Side-chain changes in a helical minibinder against FliW

The binding site on FliW from Arcobacteraceae poses a mixed chemical problem. Its strands carry polar side chains among hydrophobic ones, and its loops present both backbone groups and positive charges. A binder that covers the nonpolar surface also covers polar groups, which give up their hydrogen bonds to water. All structures and effects described here are predictions, with no binding measurements behind them.

Target sequence: MYKIELPLLGFEDIKELEIKSLDENFLTIELNNNKNLNINLVNIDYFKKDTFNFDISDDILERMQIKNRDDFKIFFTVVMQKPIEDSIVNLAAPILINEKEKLIGQYVIKNRIPKLLTTLNQNSI

Starting binder sequence: MSYIEEFIEEFVKKFKLSEEERKILYKVAEENEEYFEELYELYEKYGEDPEFLANMKEIFFYLIKEKQ

Folding the sequences together gives this model.
């Protein structure tokens, strides 16, 4: 059970959730109070290094109990499609997960329009 | 923008957005016409998929919140 420290966009009334791993790069968030609604996540490491650059403010890092790079993972919400290259990814509001402390939060990047990706297997953007 | 306006109004109703939130979306759409055209094309293709609609909800709330 993960505690939500930074509200999920569109689901701000949800305070806790469960996470299921699909594989090393993909997770599913289960919104159990919303019946059959699941949200898929893709690890930022699925993409080539330096494809996405952004800063996380110190207050967000403190709220998520993050002291260094090894304390968390960065994900993006994704709608999986067939073929997989048609999957839709929100790059403007990454999901931060601290697995040790069981914390999850959605970080809103200022002044960035979400980029729509057409593929998970190629360079996005 | 008439089809984009109809697109936005559908989500205003579906997500029960306030008048303030609605005004923000129209302003963002006016400033980012190409992006909203891309969103509309995706909605035409995937608009009956509940997971896609959750993603659209996330995107619209991001656009609103970023401007508040």
């Amino acid at each position: 059970m993960y505690k939500i420290e930074l509200p999920l966009l569109g689901f701000e009334d949800i305070k806790e959730l469960e996470i299921k791993s699909l594989d090393e790069n993909f997770l599913t968030i289960e919104l159990n109070n919303n019946k059959n609604l699941n949200i898929n996540l893709v690890n930022i490491d699925y993409f080539k290094k330096d494809t996405f650059n952004f800063d996380i403010s110190d207050d967000i890092l403190e709220r998520m109990q993050i002291k260094n790079r090894d304390d968390f993972k960065i994900f993006f919400t994704v709608v999986m499609q067939k073929p997989i290259e048609d999957s839709i990814v929100n790059l403007a509001a990454p999901i931060l997960i601290n697995e040790k402390e069981k914390l999850i939060g959605q970080y809103v990047i200022k002044n960035r329009i979400p980029k729509l990706l057409t593929t998970l297997n190629q360079n996005s953007i | 923008m008439s089809y984009i306006e109809e697109f936005i109004e559908e989500f205003v109703k579906k997500f029960k957005l306030s008048e303030e939130e609605r005004k923000i979306l129209y302003k963002v759409a006016e400033e980012n016409e190409e992006y909203f055209e891309e969103l509309y094309e995706l909605y035409e293709k995937y608009g009956e998929d509940p997971e896609f609609l959750a993603n659209m909800k996330e995107i619209f709330f991001y656009l609103i919140k970023e401007k508040q």

The minibinder meets the target through helices 3 and 4. Each design makes one change to the binder and is compared with the reference, meaning the best design so far, which at first is the starting sequence.

Design 1. L39I alters a helix 3 leucine that rests against target L116. Against the target, the change makes for a worse predicted binder. No reliable pose emerges, so contacts cannot explain the result, although branching next to the backbone generally suits a helix less well. The reference stands.

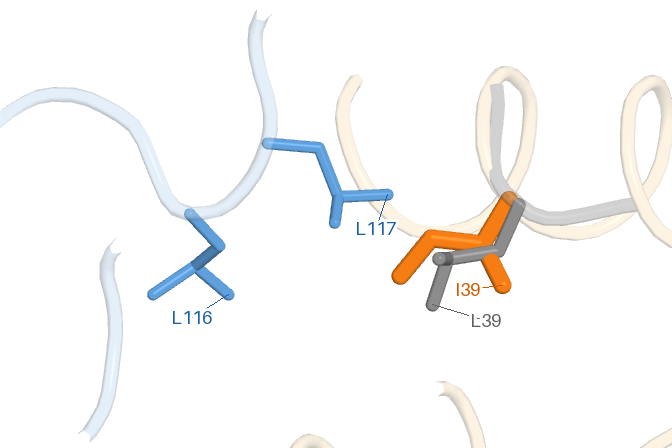
L39I is shown with target L116 and L117, with the old side chain gray, the new one orange and target residues blue. The close-ups each come from a single predicted structure, whose polar contacts are dashed; only those that persist from model to model count as bonds in the text.

Design 2. Y35W replaces a helix 3 tyrosine that lies against target I113, P114 and L116 and hydrogen-bonds to the P114 backbone. The variant is annotated as roughly preserving predicted affinity. Tryptophan lacks that bond but covers target R112 and L116, suggesting that a broad aromatic face matters more than the hydroxyl. Tyrosine is retained.

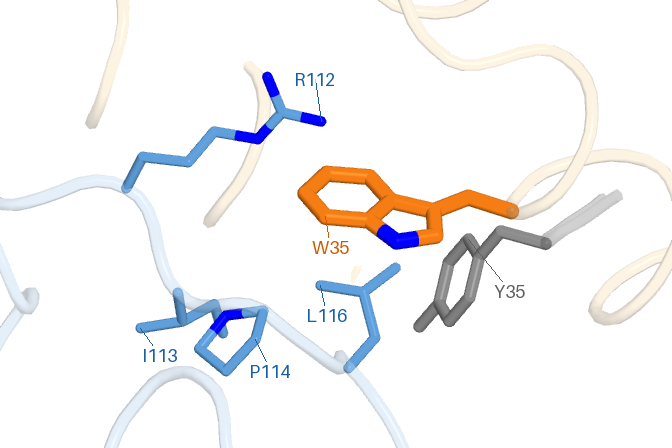
Y35W is shown with target R112, I113, P114 and L116.

Design 3. E58N replaces a helix 4 glutamate that touches target L9 and hydrogen-bonds to target T77, N90 and Q106. The variant is predicted to bind the target far better. Asparagine keeps the bonds to N90 and Q106 and adds one to the L9 backbone. A short, neutral amide can both donate and accept, and probably satisfies this pocket without the cost of burying a charge. This design becomes the reference.

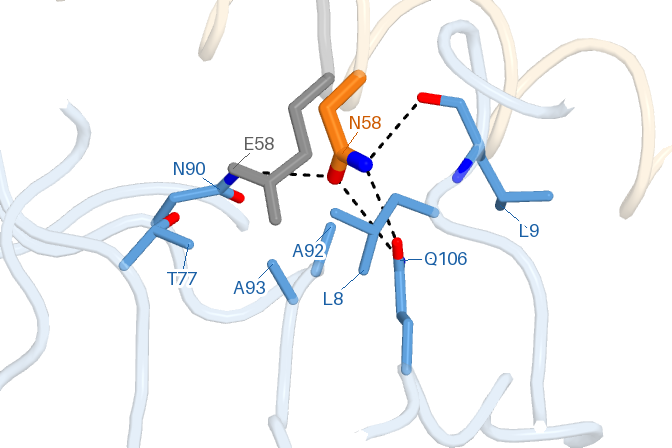
E58N is shown with target L9, T77, N90 and Q106.

Design 4. N58R changes that same asparagine, bonded to target N90, Q106 and the L9 backbone. The variant gives a large loss in predicted affinity. The complex has no dependable pose, but a long, charged side chain plausibly fits poorly where a compact amide sat. N58 stays.

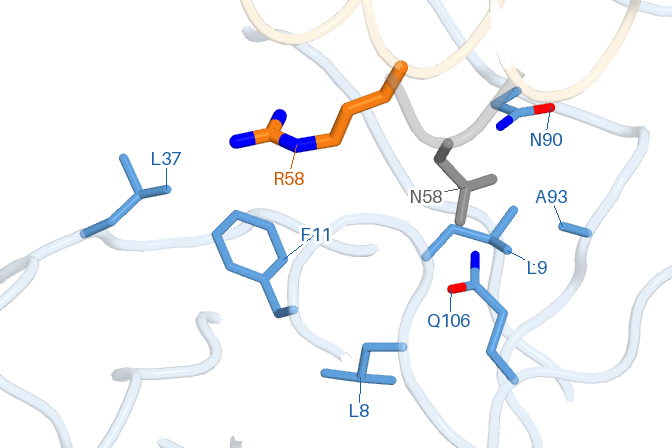
N58R is shown with target L9, N90 and Q106.

Design 5. P50W replaces a helix 4 proline that only grazes target L37. Against the target, the change leaves predicted binding about unchanged. Tryptophan finds no consistent partner, so its extra surface apparently goes unused. The change is not kept.

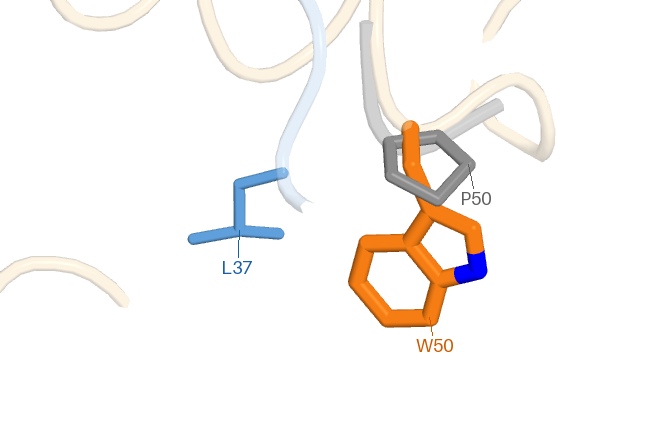
P50W is shown with target L37.

Design 6. Y62L replaces a helix 4 tyrosine that nestles against target L9, A92, V108 and L116 and hydrogen-bonds to the I109 backbone. The variant is annotated as strongly lowering predicted affinity. Leucine contacts target L9, A92, A93 and V108 but makes no hydrogen bond, and binder E51 loses its bond to the target N40 backbone. Hydrophobic contact without a polar anchor may be insufficient here. Y62 stays.

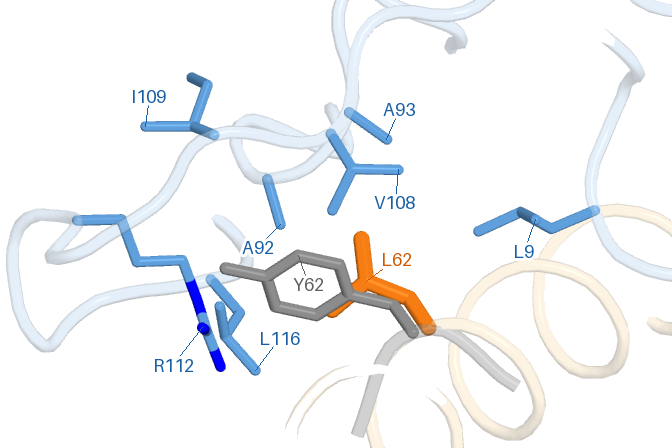
Y62L is shown with target L9, A92, A93, V108 and I109.

Design 7. I59M alters a helix 4 isoleucine in contact with target N90 and L117. The variant is predicted to bind the target about as well. Methionine keeps L117 and trades N90 for A92 and L116, so this patch seems to accept either nonpolar shape. The reference is unchanged.

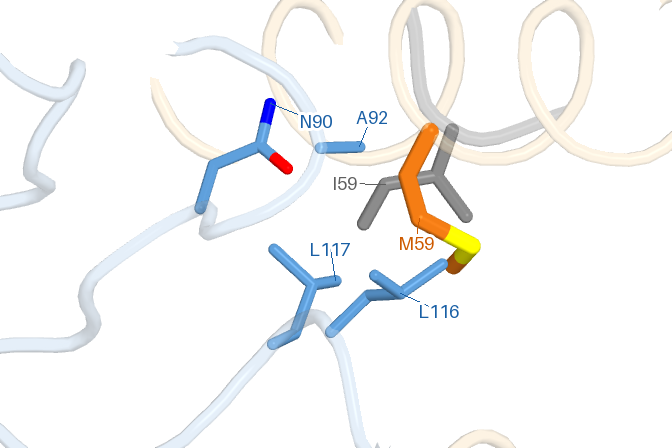
I59M is shown with target N90, A92, L116 and L117.

Design 8. A54L enlarges a helix 4 alanine that sits against target F11 and L37. The variant shows a loss in predicted affinity. Leucine keeps both partners and reaches target I39, but binder E51 loses I39 and binder K65 loses target V108. The added bulk may keep the helix from seating closely. Alanine is retained.

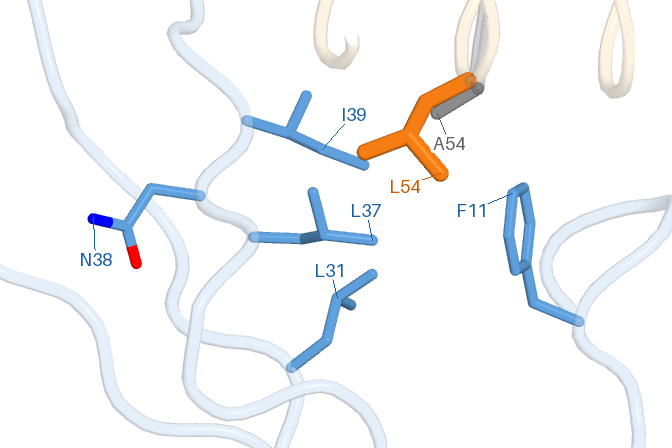
A54L is shown with target F11, L37 and I39.

Design 9. N55E replaces a helix 4 asparagine that hydrogen-bonds to target T77 and N90 and touches V79. Against the target, the change makes for a worse predicted binder. Glutamate bonds to T77 and the N90 backbone, while binder E51 loses its hold on target I39, V79 and the N40 backbone. As at position 58, a carboxylate probably costs more to bury than an amide. N55 stays.

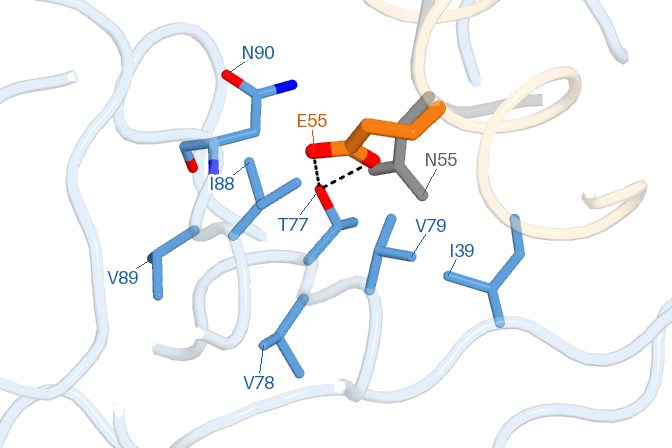
N55E is shown with target T77, V79 and N90.

Design 10. L39R changes the helix 3 leucine that, in the current reference, only brushes target L117. The variant is annotated as sharply lowering predicted affinity. Arginine makes just glancing contact with target I88 and L117, which explains little. Since isoleucine also fares worse, leucine may help position helix 3 within the binder. It is retained.

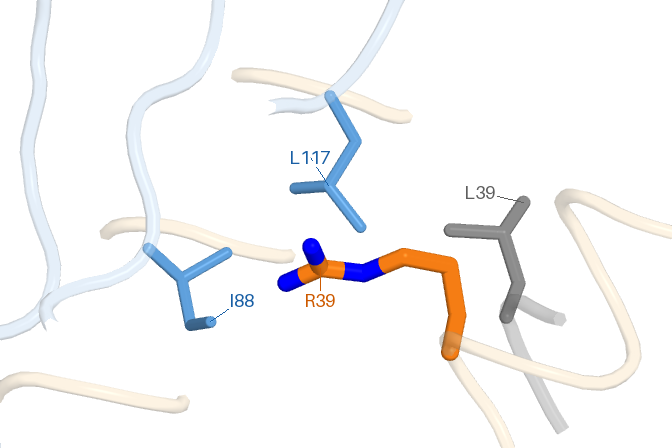
L39R is shown with target I88 and L117.

Design 11. E38D shortens a helix 3 glutamate in marginal contact with target I125. The variant is expected to bind the target about as well. Aspartate keeps the charge and the same faint contact, so length seems unimportant at this edge. The reference stands.

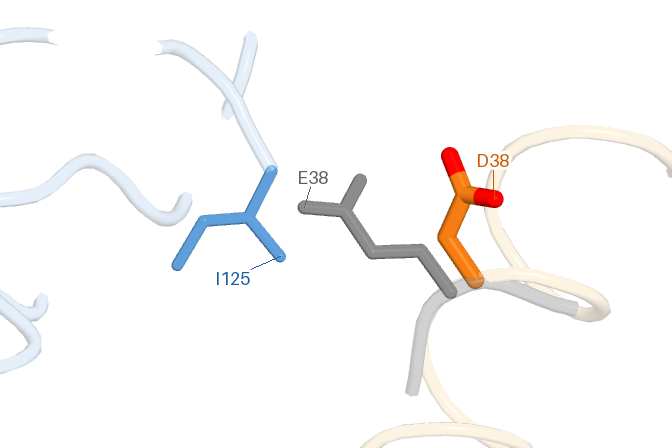
E38D is shown with target I125.

Design 12. K57L replaces a helix 4 lysine that lies along target G10 and F11 and hydrogen-bonds to the G10 backbone. The variant brings a large drop in predicted affinity. Leucine touches both residues but cannot donate a hydrogen bond, which is the likely cause. K57 stays.

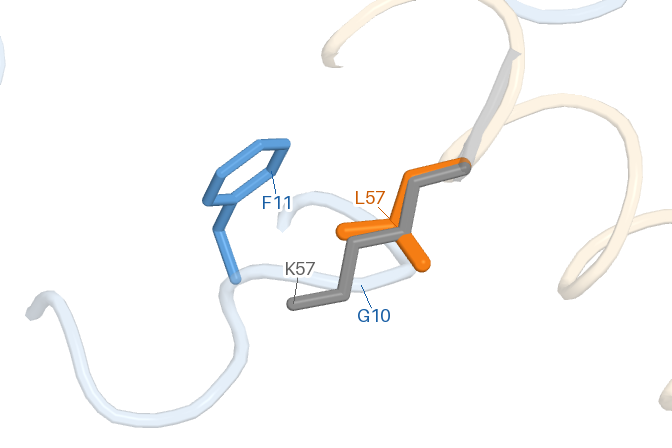
K57L is shown with target G10 and F11.

Design 13. E51M replaces a helix 4 glutamate that contacts target I39 and V79 and hydrogen-bonds to both the side chain and backbone of N40. Against the target, the change makes for a far worse predicted binder. Methionine rests only on target N38, and binder N55 loses its bond to target N90. The glutamate appears to anchor this end of the helix, and it is retained.

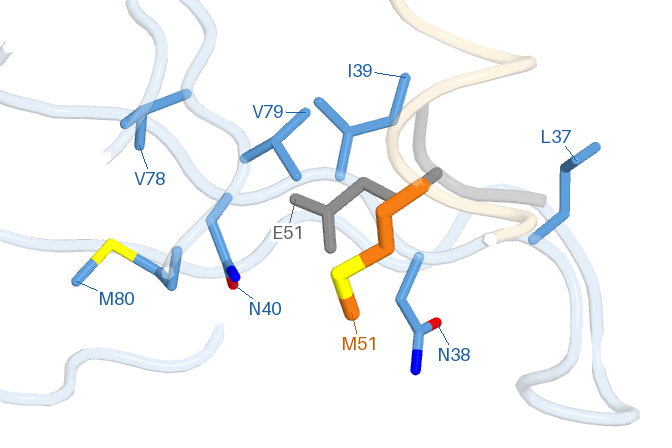
E51M is shown with target N38, I39, N40 and V79.

Design 14. E66K reverses the charge of a residue at the end of helix 4 that skims target N111, R112 and I113. The variant is annotated as enhancing predicted affinity. Lysine lies against target K110 and hydrogen-bonds to the N111 backbone, while binder Y35 gains a bond to the target I113 backbone. Closer engagement of this loop may be responsible, but the explanation is incomplete: the loop is itself positive, and glutamate makes the same K110 and N111 contacts in the starting design. This design becomes the reference, carrying E58N and E66K.

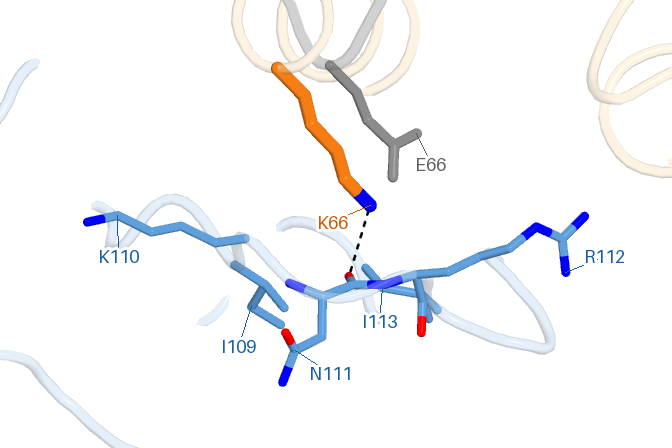
E66K is shown with target K110, N111, R112 and I113.

Design 15. Y35L replaces the helix 3 tyrosine, which now covers target R112, I113 and L116 and bonds to the I113 backbone. The variant is predicted to bind the target far worse. Leucine keeps only L116, and the bonds from binder N32 and K66 to this loop disappear. Given that tryptophan is tolerated, the loop probably needs a large ring to rest against. Y35 stays.

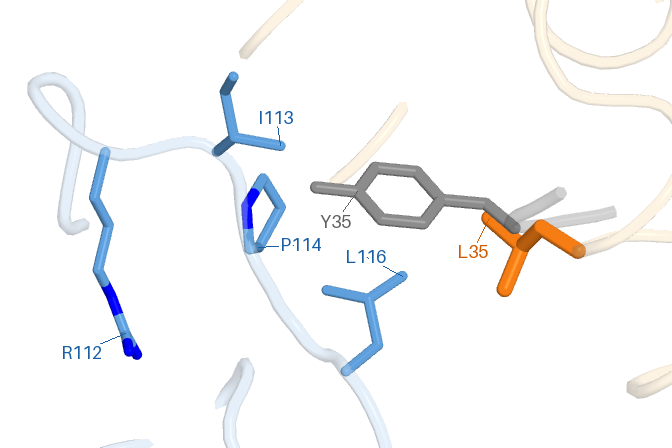
Y35L is shown with target R112, I113 and L116.

Design 16. Y62S shrinks the helix 4 tyrosine, now against target L9, A92, V108, I109 and I113 and bonded to the I109 backbone. The variant comes out near parity in predicted affinity. The pose shifts, and serine hydrogen-bonds to target N90 and Q106. These bonds, which leucine cannot make, may offset the lost packing, though the altered pose complicates the comparison. Tyrosine is retained.

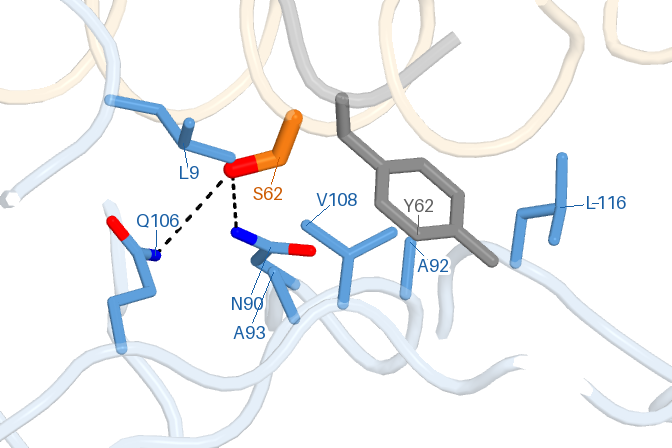
Y62S is shown with target L9, N90, A92, Q106 and V108.

Design 17. E51T shortens and neutralizes the helix 4 glutamate that hydrogen-bonds to target N40. Against the target, the change makes for a much worse predicted binder. Threonine lies at the limit of contact with target N38, I39 and V79, and the N40 bond is gone. Together with methionine, this suggests a need for both reach and a strong acceptor. E51 stays.

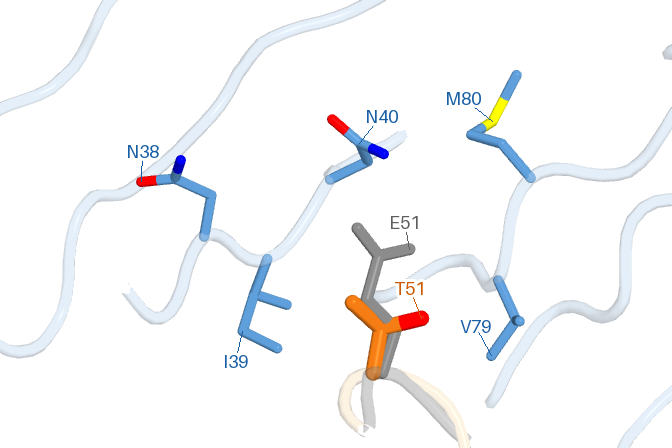
E51T is shown with target N38, I39, N40 and V79.

Design 18. E34D shortens a helix 3 glutamate that forms a salt bridge with target R112. The variant is annotated as approximately preserving predicted affinity. Aspartate keeps the bridge, presumably because the flexible arginine can meet either acid. The reference is unchanged.

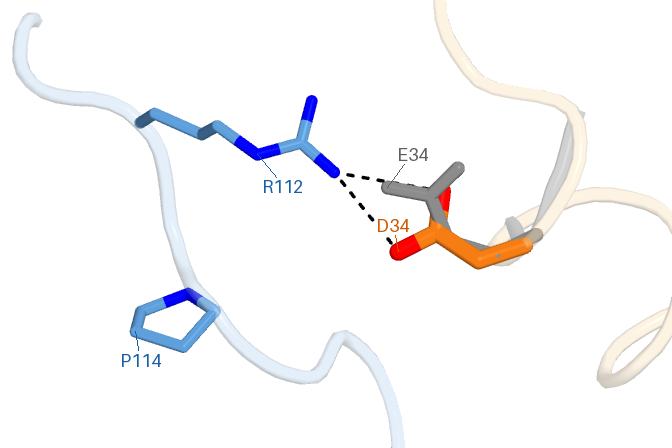
E34D is shown with target R112 and P114.

Design 19. Y43N replaces a helix 3 tyrosine with no persistent target contact. The variant is predicted to bind the target worse. Asparagine has no steady partner either, although binder Y62 loses contact with target I109. Direct contacts offer no explanation, and the tyrosine may instead support the binder's own fold. It is retained.

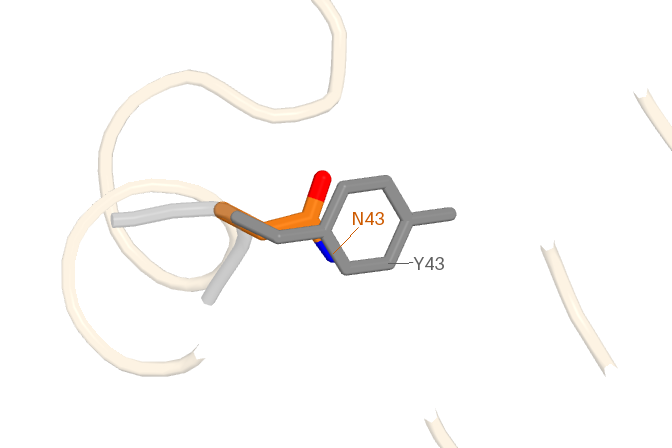
Y43N is shown with no target residue close enough to be drawn.

The best design overall is design 14, which carries E58N and E66K. It is predicted to bind far better than the starting design, and its interface is modelled with confidence.

Final binder sequence: MSYIEEFIEEFVKKFKLSEEERKILYKVAEENEEYFEELYELYEKYGEDPEFLANMKNIFFYLIKKKQ

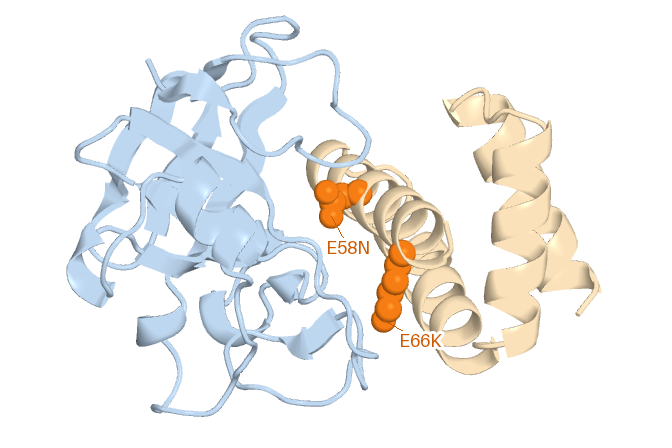
The final complex is shown with the target pale blue, the binder pale orange and the side chains that differ from the start as orange spheres.

Against this target, the predictions favor well-matched hydrogen bonding along helix 4. Neutral amides at binder positions 55 and 58 suit the polar cluster of target T77, N90 and Q106. E51 reaches target N40, K57 bonds to the target G10 backbone, and a small A54 fits against target F11 and L37. Toward the end of the helix, Y62 combines packing with a backbone bond, with serine comparable in a shifted pose, and lysine is preferred to glutamate at 66.

On helix 3, the predictions favor a large aromatic at 35 against the target loop from R112 to L116, and they favor keeping L39 and Y43 despite their sparse target contacts. The substitutions tried at 34, 38, 50 and 59 make little difference. The changes to avoid are charge at 55 or 58, added bulk at 54, loss of the ring at 35, and nonpolar replacements that remove the hydrogen bonds at 51, 57 or 62.